# Side-chain swaps in a nanobody against a Burkholderia BON domain

The nanobody covers a mostly helical surface of a BON domain-containing protein from Burkholderia, along with the adjoining loops. This surface mixes small and aliphatic residues with polar and charged ones.

Target sequence: MAGRDATLTAKVKTALTGTAGLSSGDIHVRTRHGNVTLTGSVPDDRQRAIAIDVVKQIDGVRGVHDQLTIASQ

Starting nanobody: QVQLVESGGGLVQAGGSLRLSCAASGIIFRLYFMAWYRQDPGKQRALVARILMIDVTKYDDSVKGRFTISRDNAKNTVHLQMNSLKPEDTAVYYCNAREIGTGEEYWGQGTQVTVSS

All structures and binding outcomes here come from a structure prediction model, and none has been measured experimentally. Residues are numbered sequentially along each chain, without an antibody numbering scheme.

In the starting complex, CDR1 rests on target A20, V54 and Q57, while CDR2 spans target A15, G18, Q57 and D59. CDR3 holds target D53 through binder R98 and G101, and framework K64 forms a salt bridge with target D59. Each mutant is built on and compared with the incumbent, the best design up to that point. Residues belong to the binder unless marked as the target's.

## F33→V

The CDR1 swap F33→V gives a poorer predicted binder than the starting design. Phenylalanine lies against target V54 and Q57, whereas valine reaches only the glutamine. In CDR2, M53 leaves target A15 and G18, although R50 engages target Q57 more fully and I54 finds target T14. Valine may be too short to fill this part of the interface.

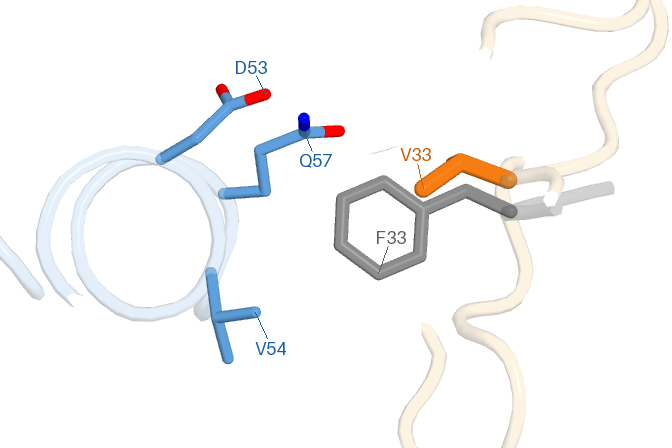
The F33→V swap, with the old side chain in gray, the new one in orange, and target D53, V54 and Q57 in blue. Only one of the repeated predictions is pictured each time, with dashes for its possible hydrogen bonds; the text follows the consensus of the predictions, so the two can differ.

## D55→T

With D55→T in CDR2, the prediction is essentially unchanged, and the starting design remains the incumbent. Aspartate has no lasting contact with the target, and threonine only grazes target T14. The position appears peripheral enough to give up its charge at little cost.

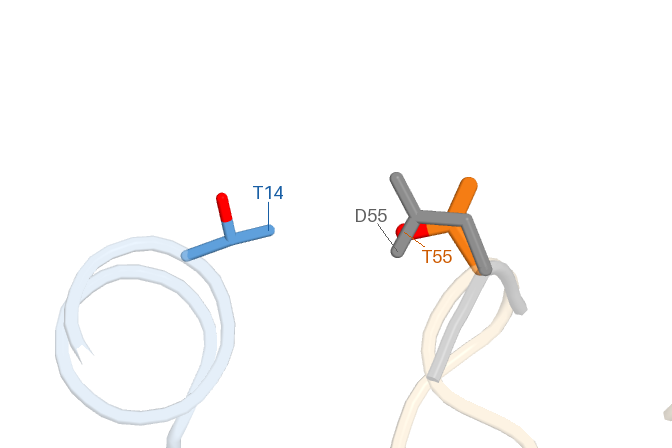
The D55→T swap beside target T14.

## D55→L + G101→S

The calculation disfavors D55→L + G101→S. Leucine gains packing against target K11 and T14. In CDR3, however, the backbone hydrogen bond between G101 and target D53 disappears, and serine merely brushes target R46 and I50. The lost bond may outweigh the added packing, but the two effects cannot be separated.

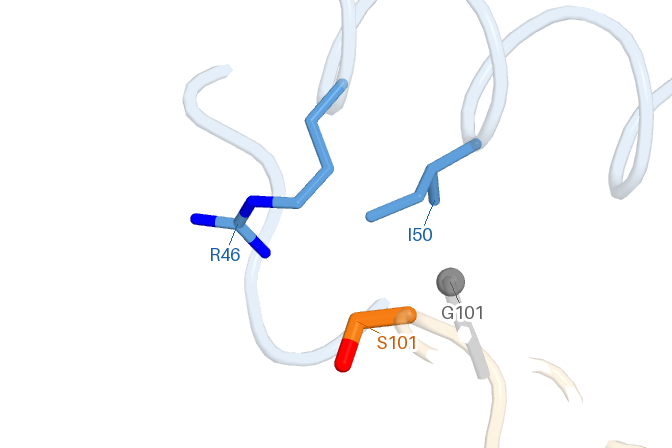
G101→S near target R46 and I50, with the old binder laid onto the new pose.

## V56→I + T57→N

V56→I + T57→N, both in CDR2, comes out far ahead in the prediction and becomes the incumbent. Isoleucine keeps valine's contact with target A15 and extends to target K11, whose long aliphatic stem can suit a hydrophobic neighbor. Asparagine, like threonine before it, only skims target D59. Elsewhere, F33 adds contact with target D53, and L52 loses target Q57. The clearer local change is at position 56, but the gain belongs to the pair.

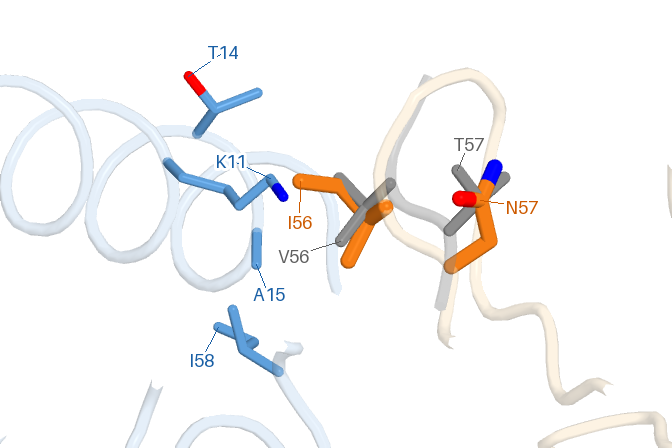
V56→I + T57→N with target K11, T14, A15 and I58.

## M53→S + R98→H + G101→A

By the model, M53→S + R98→H + G101→A is far less likely to bind. In the incumbent, M53 of CDR2 covers target A15 and G18, while R98 and G101 of CDR3 hold target D53 by a salt bridge and a backbone hydrogen bond. The mutant cannot be placed reliably, so its contacts are unknown. Shortening the methionine and replacing arginine with a mostly neutral histidine plausibly weakens the hold of both loops.

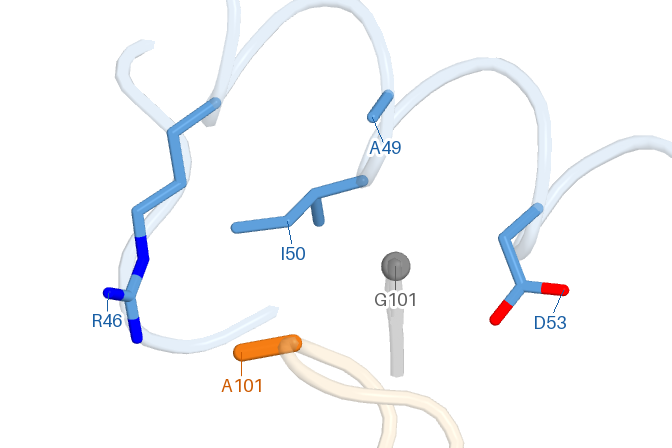
G101→A with target R46, A49, I50 and D53.

## L52→Y

L52→Y in CDR2 is strongly disfavored by the calculation. Leucine sits against target V54, whereas tyrosine lies on target T19 and hydrogen-bonds to the backbone of target A20. The salt bridge from K64 to target D59 is also lost. In this background, the larger ring may be accommodated only at the expense of existing contacts.

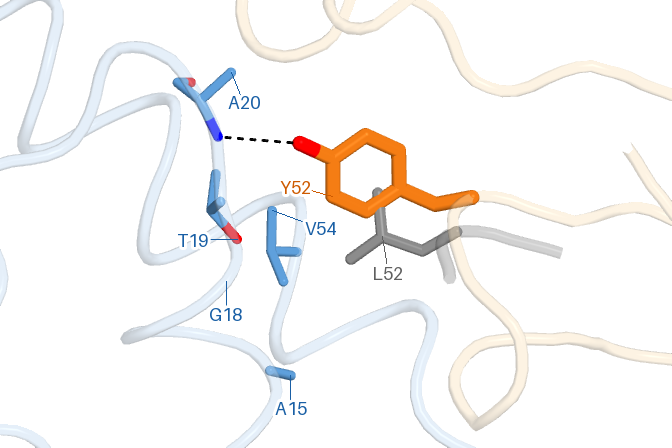
L52→Y among target A15, G18, T19, A20 and V54.

## R50→T

The CDR2 swap R50→T comes out level in the prediction and is not carried forward. Arginine both hydrogen-bonds to target Q57 and lies against it, while the much shorter threonine makes no persistent contact. The arginine's interactions seem to bring little net benefit, perhaps because ordering and partly desolvating a long, charged side chain has a cost.

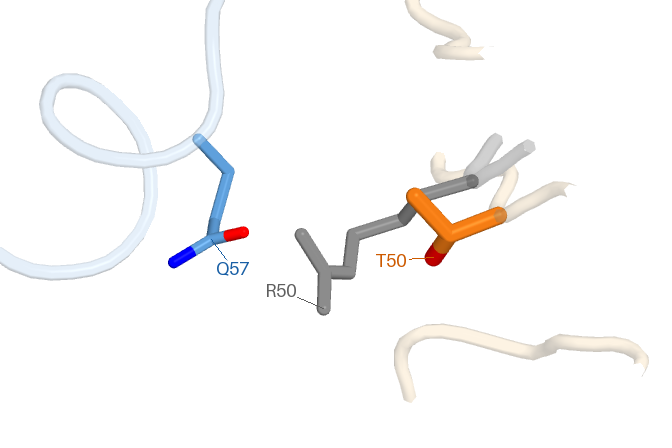
R50→T beside target Q57.

## L52→Q + D55→G

L52→Q + D55→G, both in CDR2, yields a poorer predicted binder. Glutamine trades leucine's nonpolar contact with target V54 for hydrogen bonds to the backbone of target V54 and I58, and it leans on target Q57. Glycine gives up a faint contact with target K11. Losses spread further: F33 leaves target D53, R50 drops its hydrogen bond to target Q57, and K64 separates from target D59. The new polar contacts apparently do not compensate.

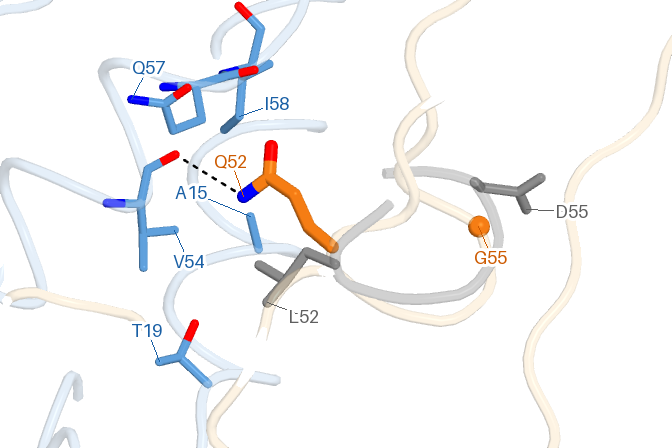
L52→Q + D55→G with target A15, T19, V54, Q57 and I58.

## K58→H + R98→K

K58→H + R98→K falls far behind in the prediction. In CDR2, histidine hydrogen-bonds to target D59, where lysine simply rests against it. In CDR3, K98 keeps the positive charge but loses arginine's salt bridge to target D53. L52 and M53 pick up target Q57 and T19, respectively, while I56 loses target K11 and K64 loses target D59. Arginine's reach and forked guanidinium group may matter beyond its charge, though the swap is not isolated.

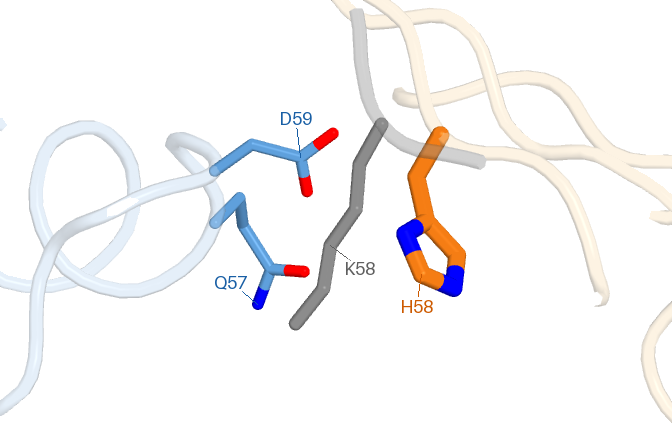
K58→H near target Q57 and D59.

## R30→P + G101→L

The mutant R30→P + G101→L is a much poorer predicted binder. In the incumbent, R30 of CDR1 lies against target A20, and G101 of CDR3 makes its backbone hydrogen bond with target D53. The model finds no dependable arrangement for the mutant. Proline restricts the backbone and leucine adds bulk where there is no side chain, so either could distort its loop.

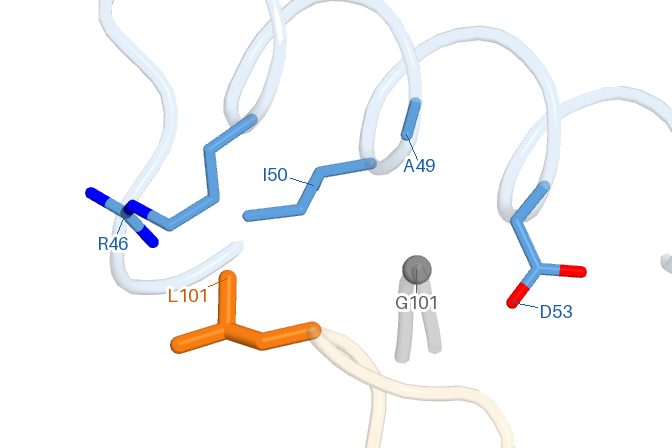
G101→L near target R46, A49, I50 and D53, with the mutant laid onto the earlier design's pose.

## L31→D + F33→L + E99→L

The calculation favors L31→D + F33→L + E99→L, and all three swaps enter the incumbent. In CDR1, aspartate gives up the contact of L31 with target A20, and L33 keeps target Q57 but not the ring's contacts with target D53 and V54. Position 99 in CDR3 stays at the fringe of target D53.

Around them, I56 gains target Q57 and I58, and I100 gains target D53. M53 leaves target A15 and G18, and the K64 salt bridge is lost. Since the swapped residues add no contacts themselves, the benefit may come from a resettling of the loops.

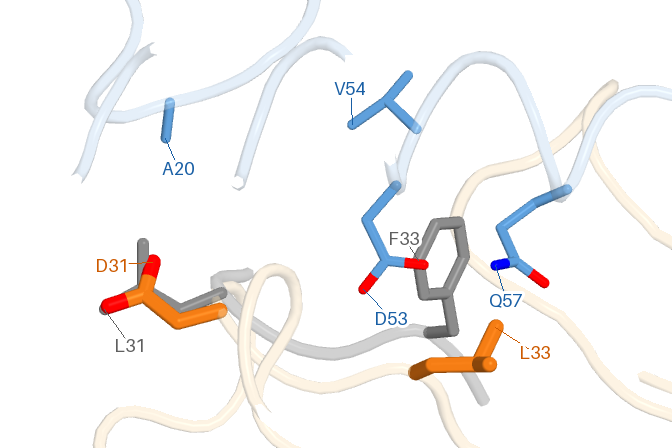
L31→D + F33→L with target A20, D53, V54 and Q57.

## R98→N + I100→V

R98→N + I100→V in CDR3 makes binding far less likely, by the model. The incumbent's R98 pairs with target D53, and its I100 lies across target I50 and D53. The mutant's placement is too uncertain to assign contacts. Removing the charge and trimming the nearby hydrophobic side chain probably undermines the grip on this helix.

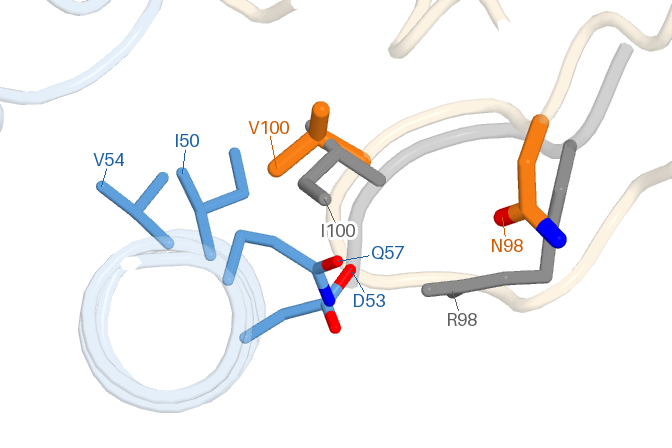
R98→N + I100→V with target I50, D53, V54 and Q57.

## L52→Y in the L33 background

Made on the present incumbent, L52→Y again comes out far behind in the prediction. Leucine's packing against target V54 dwindles to a glancing contact from tyrosine, although M53 regains target G18. The ring seems to fit poorly in a CDR2 that, as before, carries R50 and I56.

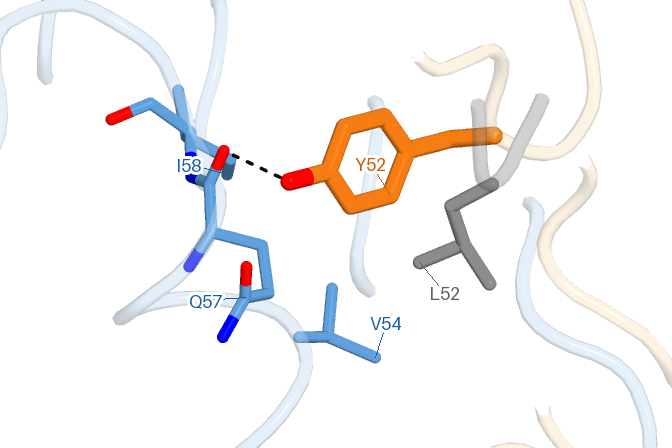
L52→Y beside target V54, Q57 and I58.

## L52→V + I100→V + T102→N

L52→V + I100→V + T102→N is heavily disfavored by the calculation. In CDR2, V52 meets target Q57 in place of target V54. In CDR3, V100 keeps target I50, loses target D53 and makes a backbone hydrogen bond with target R46. N102 turns threonine's marginal contact with target D53 into a backbone hydrogen bond.

R50 and K58 gain packing against target Q57 as I56 loses it, and K58 bonds to the backbone of target K56. The added hydrogen bonds may be a poor exchange for the packing of the longer aliphatic side chains.

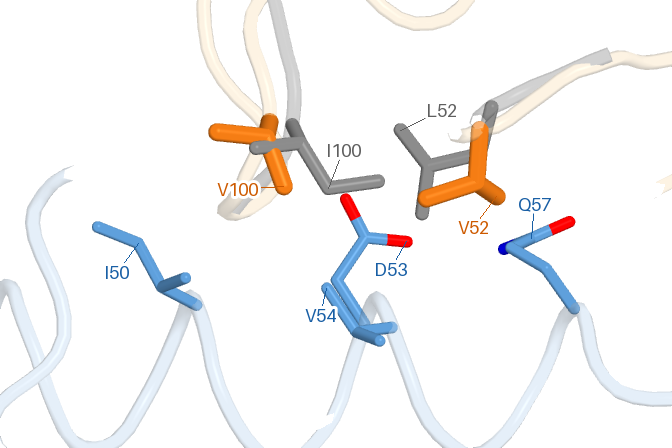
L52→V + I100→V with target I50, D53, V54 and Q57.

## I28→T

I28→T leaves the prediction about where it stands, and the incumbent is retained. Neither side chain at this CDR1 position has a stable contact with the target, which is consistent with the lack of effect.

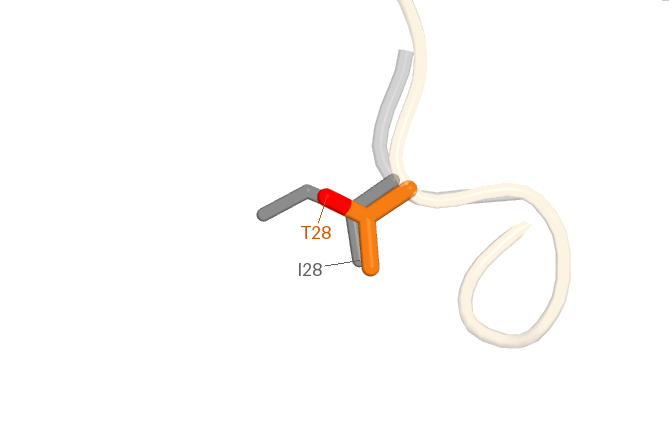
The I28→T swap, with no target residue close enough to be drawn.

## R50→T in the L33 background

On this incumbent, R50→T gives a better predicted binder and is carried forward. Threonine again forfeits the hydrogen bond to target Q57 and makes no lasting contact itself. This time, K58 settles against target Q57 and hydrogen-bonds to the backbone of target K56, while M53 reaches target T19. Removing arginine may make room for the lysine. Because the same swap is neutral earlier, its benefit appears to depend on the changes at positions 31, 33 and 99.

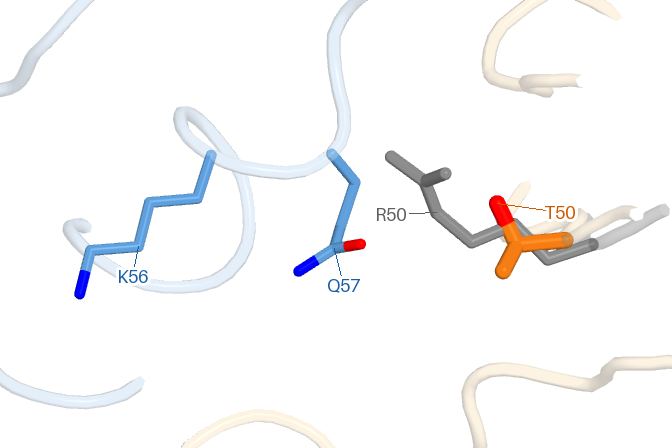
R50→T near target K56 and Q57.

## L52→Y + I56→V

L52→Y + I56→V comes out ahead in the prediction and becomes the incumbent. Tyrosine keeps leucine's contact with target V54 and also spans to target T19. Valine, the starting residue at position 56, retains target Q57 and I58 but releases target A15. M53 moves from target T19 back to target A15 and G18, and I100 gains contact with target I50.

Both disfavored tyrosine mutants carry R50 and I56, so the smaller T50, V56 or both may give the ring room to fit. These mutants do not distinguish the possibilities.

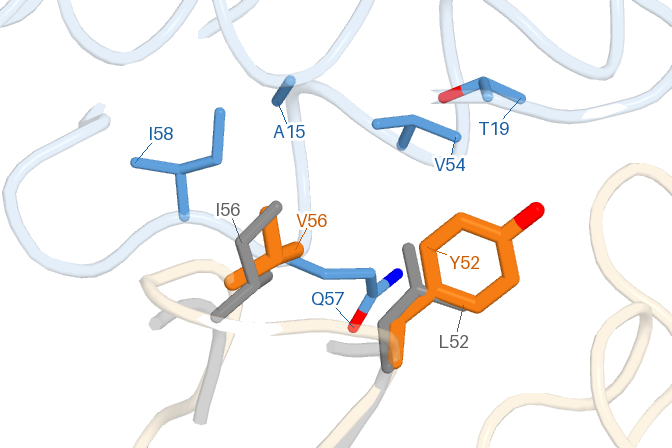
L52→Y + I56→V with target A15, T19, V54, Q57 and I58.

## L33→Y

By the model, the CDR1 mutant L33→Y is much less likely to bind. Leucine contacts only target Q57, while tyrosine adds packing against target D53 and hydrogen bonds to the backbone of target D53 and V54. Y52 also bonds to the backbone of target A20, and V56 meets target V54. However, I100 loses target D53 and K58 loses target D59. The long, hydroxyl-tipped ring may displace contacts worth more than those it creates.

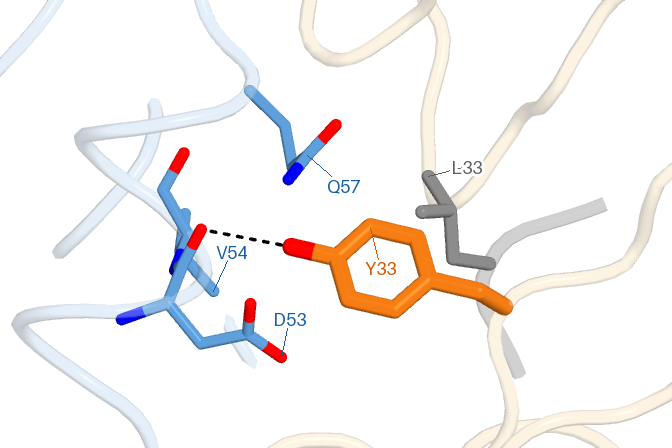
L33→Y with target D53, V54 and Q57.

## R30→T

R30→T in CDR1 produces a far poorer predicted binder. Arginine makes only light contact with target A20 in the incumbent, and threonine makes none that persists. So small a change in contacts does not explain the size of the loss.

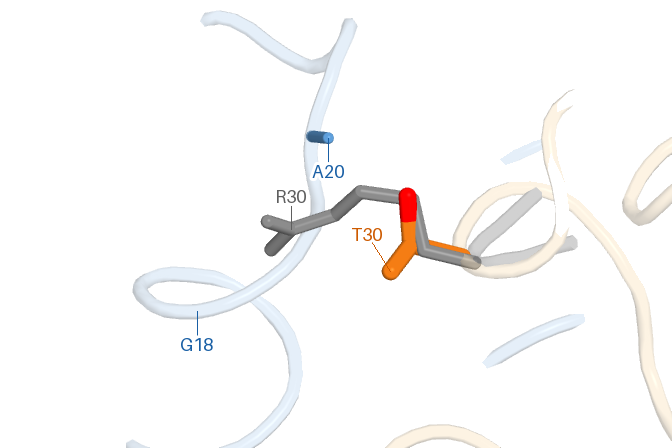
R30→T near target G18 and A20.

## The final design

The best design overall is the incumbent established by L52→Y + I56→V. It is a far better predicted binder than the start, and its interface is modelled with confidence. Its net changes are L31→D + F33→L + R50→T + L52→Y + T57→N + E99→L.

Final nanobody: QVQLVESGGGLVQAGGSLRLSCAASGIIFRDYLMAWYRQDPGKQRALVATIYMIDVNKYDDSVKGRFTISRDNAKNTVHLQMNSLKPEDTAVYYCNARLIGTGEEYWGQGTQVTVSS

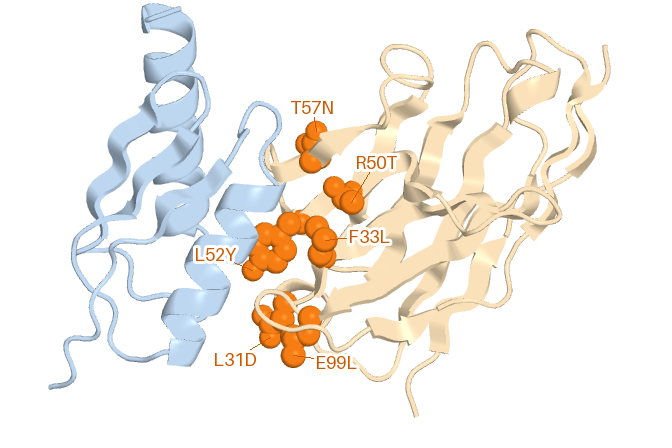
The whole final complex, with the target in pale blue, the binder in pale orange, and side chains that differ from the start as orange spheres.

## What this target wants from a binder

The predictions favor a CDR3 built around target D53. Arginine at 98 supplies the salt bridge, glycine at 101 makes a backbone hydrogen bond, and isoleucine at 100 covers target I50, D53 and V54. Every mutant that alters one of these residues is disfavored, although each carries other swaps too.

In CDR2, the predictions favor hydrophobic side chains sized to fit together: M53 over target A15 and G18, Y52 across target T19 and V54, and V56 against target Q57 and I58. Tyrosine at 52 is favored only alongside T50 and V56, while leucine is preferred beside R50 and I56. K58 lies along target Q57, I58 and D59 and bonds to the backbone of target K56. D55 rests on target K11, though threonine is tolerated there in the starting design.

In CDR1, the calculation supports keeping arginine at 30, despite its slight contact, and a medium-sized hydrophobic residue such as leucine at 33, facing target Q57. It argues against valine or tyrosine at 33, and against gaining hydrogen bonds at the expense of established contacts around target D53 and V54.